# Reading a nanobody interface on CbbY

An arginine on a helix of the bacterial protein CbbY was the most distinctive residue of the site studied here. Its side chain offered a nanobody both a charged tip for polar partners and a hydrocarbon stem for nonpolar ones. All structures and binding outcomes below were computed, and none came from an assay.

Target sequence: MQNQSTHARLSCLRGLILDLDGVLADTEDIHRQAYNLAFREAGISLEWSYDDYRSRLIQSAGSKLQGVTVPDGIKDRTAFLDHLYDRKRRHYLELIRSPELKPRPGIVRLVDEALECGVALASASTCAREGAMAILHHCLGAERVRRFITIRAGDDAPRRKPAPDIYLLALEDLALPPENCIAIEDSLHGLEAAHAAGLWTLVTPSQYTVGDDFSPADQIAADLDQGNISIVSLDRDLLRTRIRNDTGLK

Starting nanobody: DVQLVESGGGLVQPGGSLRLSCAYSGSLSSSFYMDWYRQAPGKERELVAGIFVIEGLEADSTNYADSVKGRFTISRDSAKNTVYLQMNSLKPEDTAVYYCNAFRFLSGSGYDYWGQGTQVTVSS

Folding the sequences together gives this model.
Amino acid sequence: MQNQSTHARLSCLRGLILDLDGVLADTEDIHRQAYNLAFREAGISLEWSYDDYRSRLIQSAGSKLQGVTVPDGIKDRTAFLDHLYDRKRRHYLELIRSPELKPRPGIVRLVDEALECGVALASASTCAREGAMAILHHCLGAERVRRFITIRAGDDAPRRKPAPDIYLLALEDLALPPENCIAIEDSLHGLEAAHAAGLWTLVTPSQYTVGDDFSPADQIAADLDQGNISIVSLDRDLLRTRIRNDTGLK
Amino acid sequence: DVQLVESGGGLVQPGGSLRLSCAYSGSLSSSFYMDWYRQAPGKERELVAGIFVIEGLEADSTNYADSVKGRFTISRDSAKNTVYLQMNSLKPEDTAVYYCNAFRFLSGSGYDYWGQGTQVTVSS
Repeated sequence: MQNQSTHARLSCLRGLILDLDGVLADTEDIHRQAYNLAFREAGISLEWSYDDYRSRLIQSAGSKLQGVTVPDGIKDRTAFLDHLYDRKRRHYLELIRSPELKPRPGIVRLVDEALECGVALASASTCAREGAMAILHHCLGAERVRRFITIRAGDDAPRRKPAPDIYLLALEDLALPPENCIAIEDSLHGLEAAHAAGLWTLVTPSQYTVGDDFSPADQIAADLDQGNISIVSLDRDLLRTRIRNDTGLK
Repeated sequence: DVQLVESGGGLVQPGGSLRLSCAYSGSLSSSFYMDWYRQAPGKERELVAGIFVIEGLEADSTNYADSVKGRFTISRDSAKNTVYLQMNSLKPEDTAVYYCNAFRFLSGSGYDYWGQGTQVTVSS
């Protein structure tokens, strides 16, 4: 637990588990753009607006393509939708490389602070592994990515958020109890998943979730810079919660 | 299960060129890093150049140490499962054992794989 520096003298914070979409960068609109590119490429007369895509994000797990009307003359609906999803995935991976995509404020700084203080890093996301690696590399670079203990992606867990499965896998890999870890999330499904795994959870609402009610979160900040969020402040807030729990308030 | 074999090292005069090759065998995931490191006698191993690969994309992402930018170029031939380091305008301070490294995440965890190294000597 203790390191040589004053920063390394954390009371209880030992692990930080990051969601990716909406936390690392505002990538959900890139997913929407990728779907629309795939539709246009396939000759489908469909274009999802922000509201169209947002409503599909709120609807539960499963393919967002399930309700899409396929063109007349298509014999195998399932094969067509599988192909359409593969085209969307490739467009997404290409769009992620845009220099216009920036990490959200404070996330790179917080990662650097975690590494300096010896706080273990993990990610736990529902996106496909290639997408997870693409956004991690784009935002953080190879040196930081190599320092993650674990990167858990969508196909790793049997159930998607709001089930806790992906967070439980990350905790297992970290070999840390949940009371020594913090999750950072942007969504209600993610908050529920992290809480079900026993994690103190900071929510930083994103482009697609800013209007949602995050009152159940342990802490809410518009972003990590505006909230003055640091590894030291997270350690303090986690300790405060731990003391409250030890005194039987819950 | 992943093996890396470097080749192409040798003795060269200052200002000369060499091309190092790293052939990789075994199963790498659809996304991985391939890096060249070097270690001079009495020095720590240092990153020279790196490449981030997502299979199926047209271009790889590359990066370089400041000391080699503009002189060295990393590239990949996916058909041959080989990564190259083209080294131009070589200087005596480039003398080192050069190592190929592969890094990938498998089932959440990160794994490093190292080649045995190839000697590059720049001497008049």

Numbering runs sequentially along each chain and follows no antibody scheme. In the starting model, that arginine, target Arg146, formed salt bridges with binder Asp35 and Asp112, hydrogen-bonded to binder Asn101 and lay against binder Phe103. CDR1 and CDR2 covered helical surface around target Met133 and His137, while CDR3 reached a strand at target Thr150 to Arg152.

## The helical face and the neighbouring strand

The candidate p.Tyr33Met/p.Asp35Gly was a far poorer predicted binder than the starting design. Binder Tyr33 had hydrogen-bonded to target His137 and rested against it and Ala142, while binder Asp35 had paired with target Arg146. Methionine lacks the ring and hydroxyl, and glycine lacks the charge. The candidate could not be placed reliably on the target, and either substitution may have been responsible.

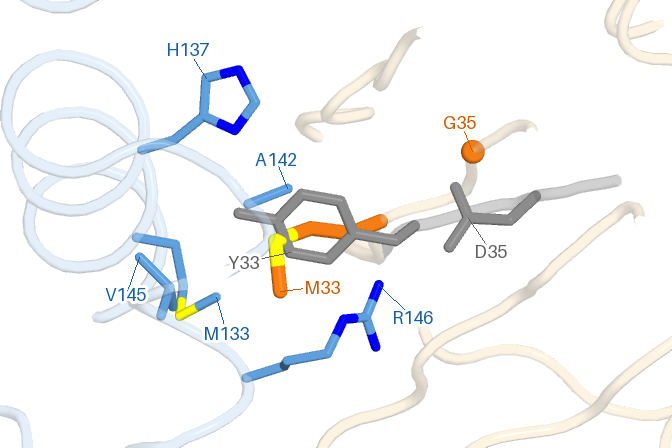
The p.Tyr33Met/p.Asp35Gly substitutions, with old side chains in gray, new ones in orange and target residues, including His137 and Arg146, in blue. Each close-up shows one of several predicted models, with close polar atoms joined by dashes; only those that persist from model to model count as bonds in the text.

In CDR3, p.Phe103Trp/p.Gly108Val was predicted to destabilize the complex greatly. Binder Phe103 had leaned on target Arg146, and the backbone of binder Gly108 had hydrogen-bonded to target Thr150 and the backbone of Ile151. No dependable arrangement emerged, so the effects of the larger ring and the branched valine could not be separated.

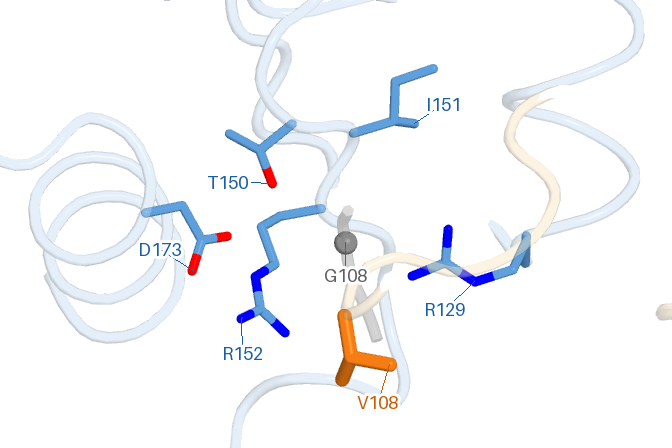
The p.Gly108Val substitution laid onto the earlier design's pose, near target Thr150, Ile151 and Arg152.

The pair p.Gly56Ser/p.Phe105Asp gave a much poorer predicted binder. Binder Ser56 exchanged glycine's backbone hydrogen bond to target Arg90 for bonds to Glu130. Binder Phe105 had nestled among target Met133, Val145 and Ile151, whereas aspartate lay against Arg129. Hydrogen bonds from binder Ala59 to target Arg97 and from binder Gly108 to target Ile151 also vanished. Withdrawing a ring from a hydrophobic patch was a plausible cost, although neither substitution was tried alone.

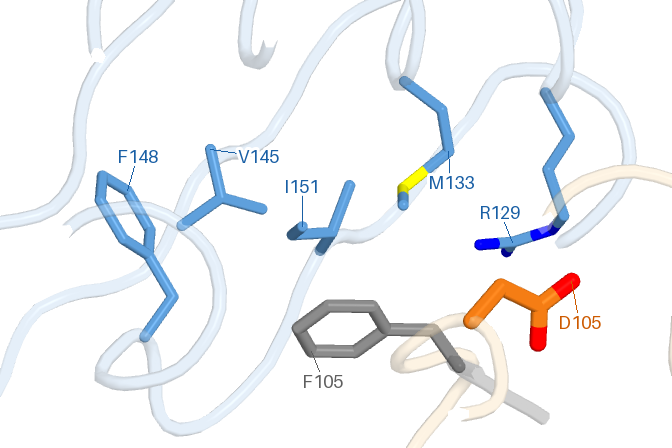
The p.Phe105Asp substitution with target Arg129, Met133, Val145 and Ile151.

The single substitution p.Gly108Lys was predicted to destabilize the complex severely. Glycine's backbone had bonded to the target strand, but the lysine candidate had no trustworthy placement to compare. Glycine adopts backbone angles that other residues find difficult, and the loop may have depended on that freedom.

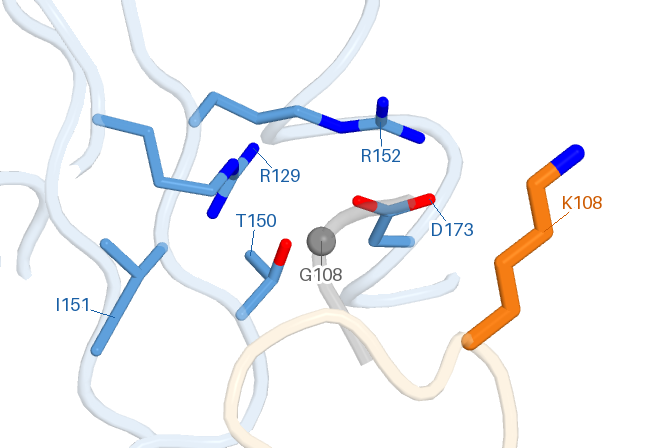
The p.Gly108Lys substitution laid onto the earlier design's pose, beside target Thr150, Ile151 and Arg152.

## Nonpolar contacts along the helices

On its own, p.Phe103Trp was a poorer predicted binder than the starting design. Tryptophan kept phenylalanine's contact with target Arg146 and also reached Ala142 and Val145, so the contacts did not explain the decline. The penalty was smaller than when binder Val108 accompanied it, suggesting that valine had added to that earlier loss.

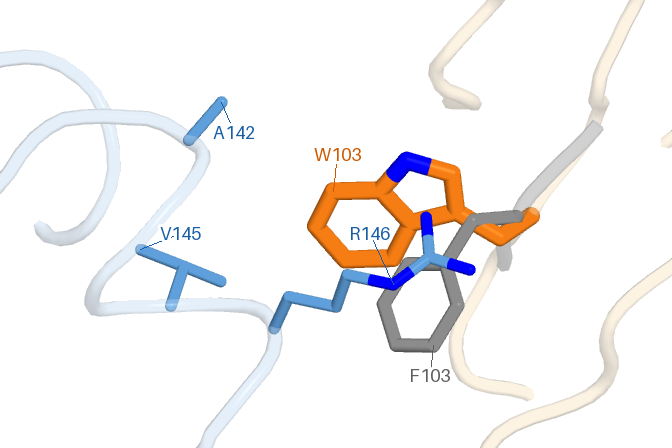
The p.Phe103Trp substitution with target Ala142, Val145 and Arg146.

At the same position, p.Phe103Leu made a far poorer predicted binder. Its position on the target was uncertain. Leucine is hydrophobic but lacks a flat aromatic face, which may have been what suited phenylalanine to target Arg146.

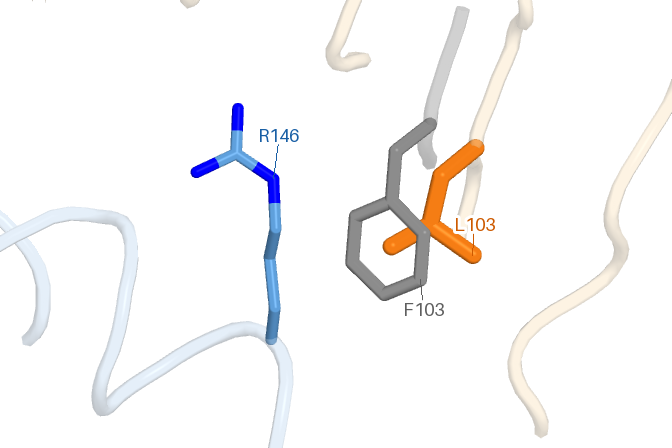
The p.Phe103Leu substitution beside target Arg146.

In CDR2, p.Ile54Met was predicted to destabilize the complex strongly. Binder Ile54 had sat against target Leu93 and Ala134, and no reliable contacts could be assigned to methionine. A compact, branched side chain perhaps fitted there better than a long, flexible one.

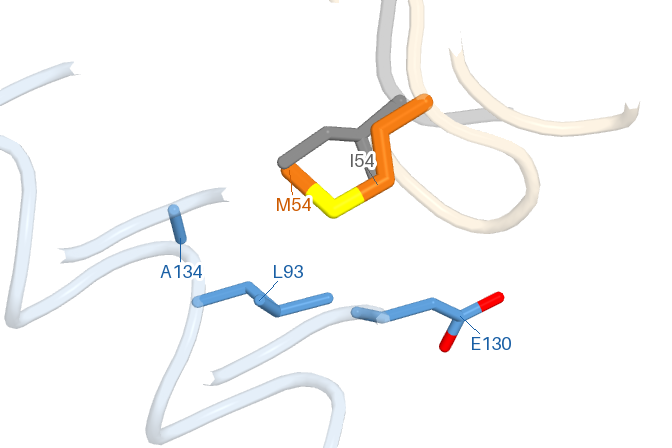
The p.Ile54Met substitution with target Leu93, Glu130 and Ala134.

Combining p.Phe52Tyr/p.Ser107Phe produced a much poorer predicted binder. Binder Phe52 had covered target Met133 and His137, and the backbone of binder Ser107 had hydrogen-bonded to target Arg152. A hydroxyl in a snug contact or a bulky ring by the strand could each have interfered, but the modelled complex was too uncertain to tell.

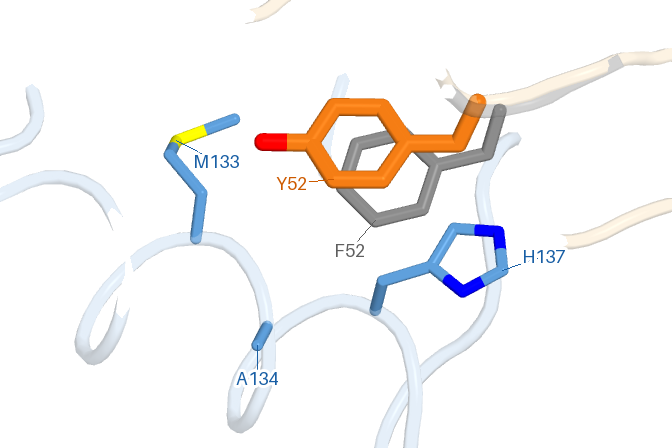
The p.Phe52Tyr substitution with target Met133, Ala134 and His137.

## In and around the CDR3 and CDR1 contacts

The candidate p.Arg104Phe was a better predicted binder and became the best design so far. Neither residue at binder position 104 touched the target consistently, so contacts did not explain the gain. An effect on the shape of CDR3, between binder Phe103 and Phe105, was one possibility. Subsequent candidates carried Phe104.

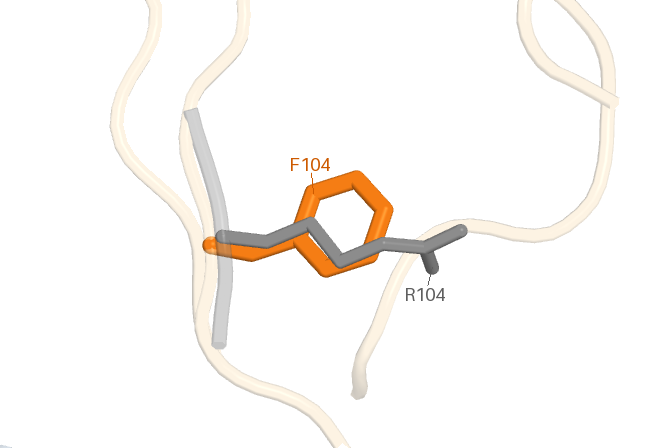
The p.Arg104Phe substitution, with no target residue close enough to be drawn.

In CDR1, p.Ser31Asp was predicted to destabilize the complex relative to the best design so far. Aspartate retained serine's contact with target Met133 and added a salt bridge to Arg129, but binder Ser30 lost its hydrogen bond and packing with target Glu130. Repulsion between the new acid and that glutamate may have outweighed the salt bridge.

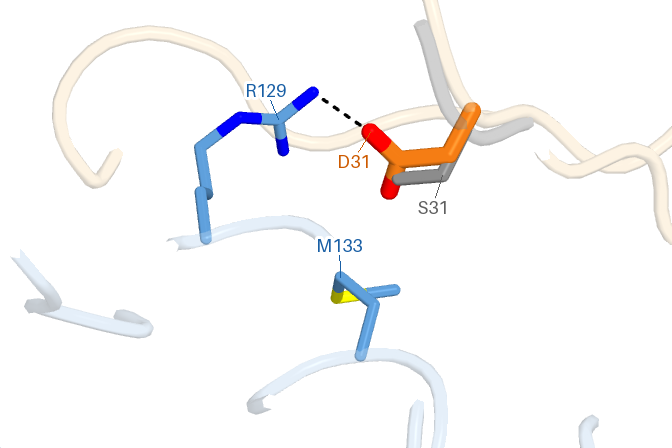
The p.Ser31Asp substitution with target Arg129 and Met133.

Nearby, p.Tyr33Leu yielded a far poorer predicted binder. In the best design so far, binder Tyr33 hydrogen-bonded to target His137 and lay against it, Ala142 and Val145. The leucine candidate found no convincing placement. Like the earlier methionine, leucine offered neither ring nor hydroxyl, suggesting that hydrophobicity alone was insufficient here.

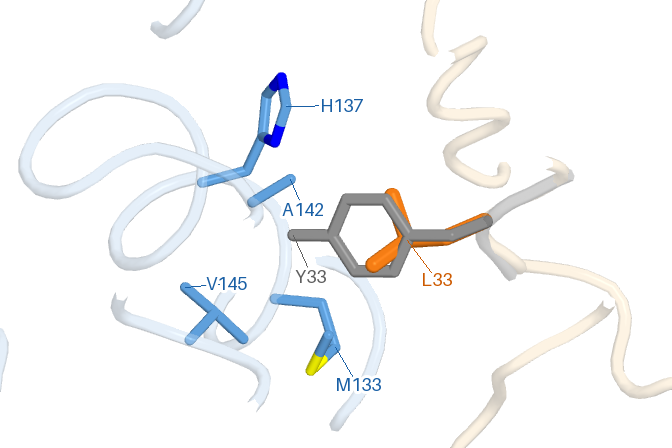
The p.Tyr33Leu substitution laid onto the earlier design's pose, near target His137, Ala142 and Val145.

With p.Asp35Pro, the complex was predicted to be greatly destabilized. The acid that had paired with target Arg146 was gone, and no reliable binding geometry remained. Both replacements tried at binder position 35 removed the charge, although proline could also have distorted the nanobody's backbone.

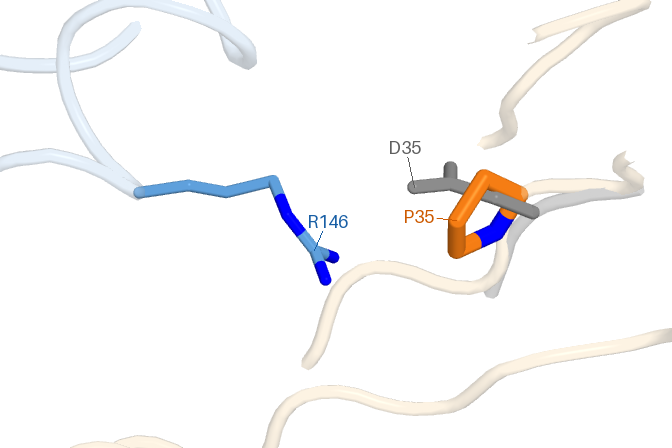
The p.Asp35Pro substitution laid onto the earlier design's pose, beside target Arg146.

Back in CDR3, p.Gly108Tyr was a much poorer predicted binder. Tyrosine preserved the backbone bonds to target Thr150 and Ile151 and added contact with Arg152 and Asp173. Meanwhile, the backbone hydrogen bond of binder Ser107 moved from target Arg152 to Arg129. Together with the valine and lysine candidates, this suggested that the loop accommodated a side chain here poorly, even one that touched more of the target.

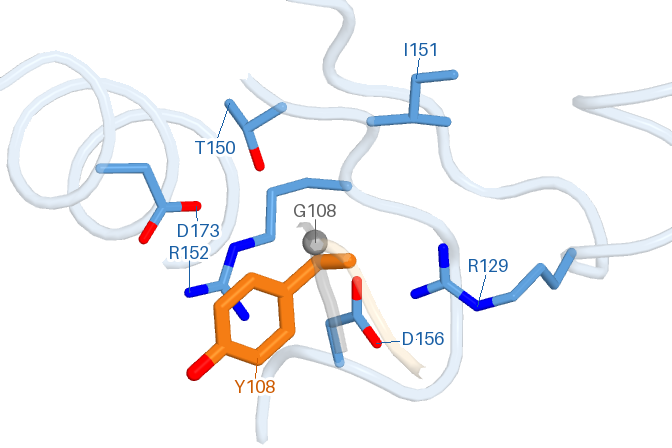
The p.Gly108Tyr substitution with target Arg129, Thr150, Ile151, Arg152 and Asp173.

## The surfaces around target Arg146 and Leu93

The substitution p.Phe103Tyr left predicted binding essentially unchanged and was not kept. The ring still lay against target Arg146, and its hydroxyl added a hydrogen bond to that residue's backbone. The bond may only have repaid the cost of taking the hydroxyl out of water.

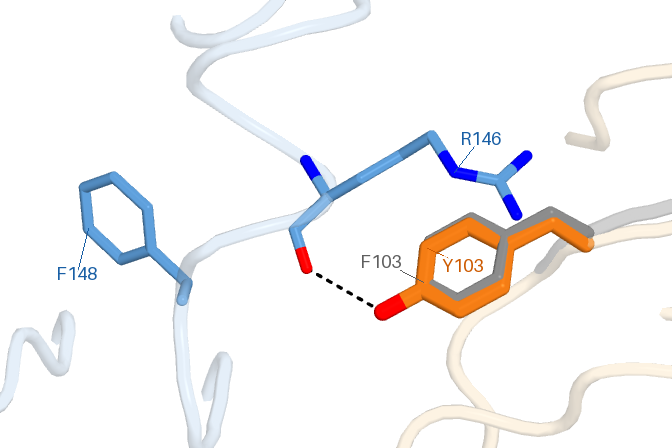
The p.Phe103Tyr substitution with target Arg146 and Phe148.

Tried alongside binder Phe104, p.Phe103Trp was predicted to stabilize the complex and was carried forward. Tryptophan again extended the contact from target Arg146 to Ala142 and Val145, and this time binder Tyr37, in the framework, gained a hydrogen bond to target Arg146. The same substitution had been unfavorable beside binder Arg104, so the neighbour presumably influenced how the larger ring settled. A result in one background need not hold in another.

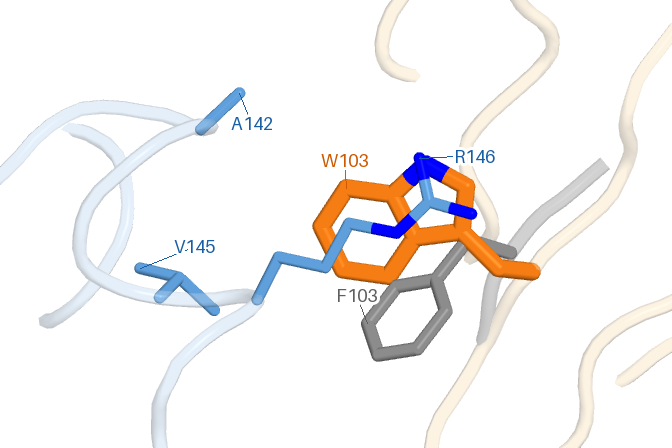
The p.Phe103Trp substitution among target Ala142, Val145 and Arg146.

The candidate p.Gly56Leu/p.Leu106Arg was a better predicted binder than the best design so far, and both substitutions were kept. Binder Leu56 retained glycine's backbone hydrogen bond to target Arg90 and added contacts with Arg89, Leu93 and Glu130, while binder Leu57 gained contact with target Arg97. Binder residue 106 only grazed target Arg129, before and after. Leucine suited a surface made of another leucine and the stems of charged side chains, but its contribution was not isolated.

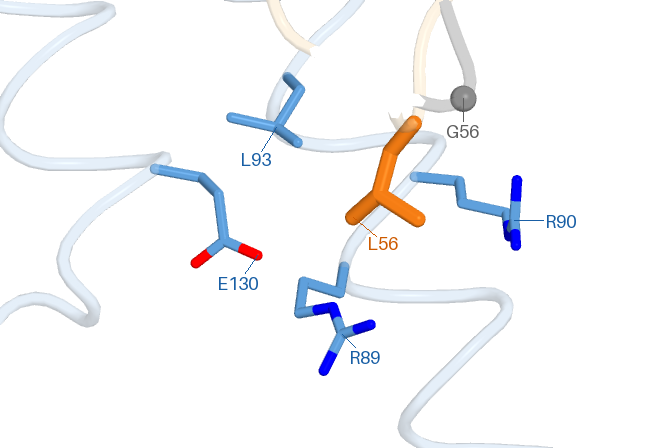
The p.Gly56Leu substitution with target Arg89, Arg90, Leu93 and Glu130.

## The whole interface

The best design overall carried p.Gly56Leu/p.Phe103Trp/p.Arg104Phe/p.Leu106Arg. It was a far better predicted binder than the starting nanobody, and its interface was modelled with confidence.

Final sequence: DVQLVESGGGLVQPGGSLRLSCAYSGSLSSSFYMDWYRQAPGKERELVAGIFVIELLEADSTNYADSVKGRFTISRDSAKNTVYLQMNSLKPEDTAVYYCNAWFFRSGSGYDYWGQGTQVTVSS

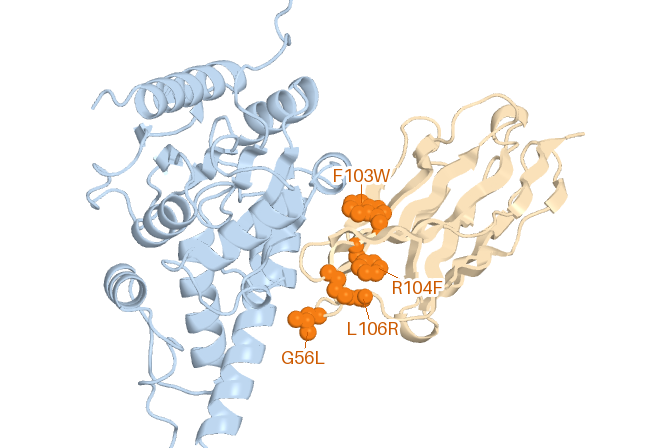
The whole final complex, with the target in pale blue, the binder in pale orange and side chains that differ from the start as orange spheres.

Around target Arg146, the predictions favored a binder with acids at positions 35 and 112, hydrogen-bonding side chains at 37 and 101, and an aromatic ring at 103, preferably tryptophan when 104 was phenylalanine. Around target Met133 and His137, they favored keeping the binder's aromatic Tyr33, Phe52 and Phe105. Target Leu93 was best covered by branched hydrophobic residues at binder positions 54, 56 and 57, though Leu56 was only tested with Arg106. At the target strand, they favored backbone hydrogen bonds from the binder's small Ser107 and Gly108.

The changes to avoid in the binder, by these predictions, were aliphatic replacements for the rings at 33 and 103, methionine at 54, loss of the acid at 35, bulk at 108, and a new acid at 31 or, less certainly, at 105.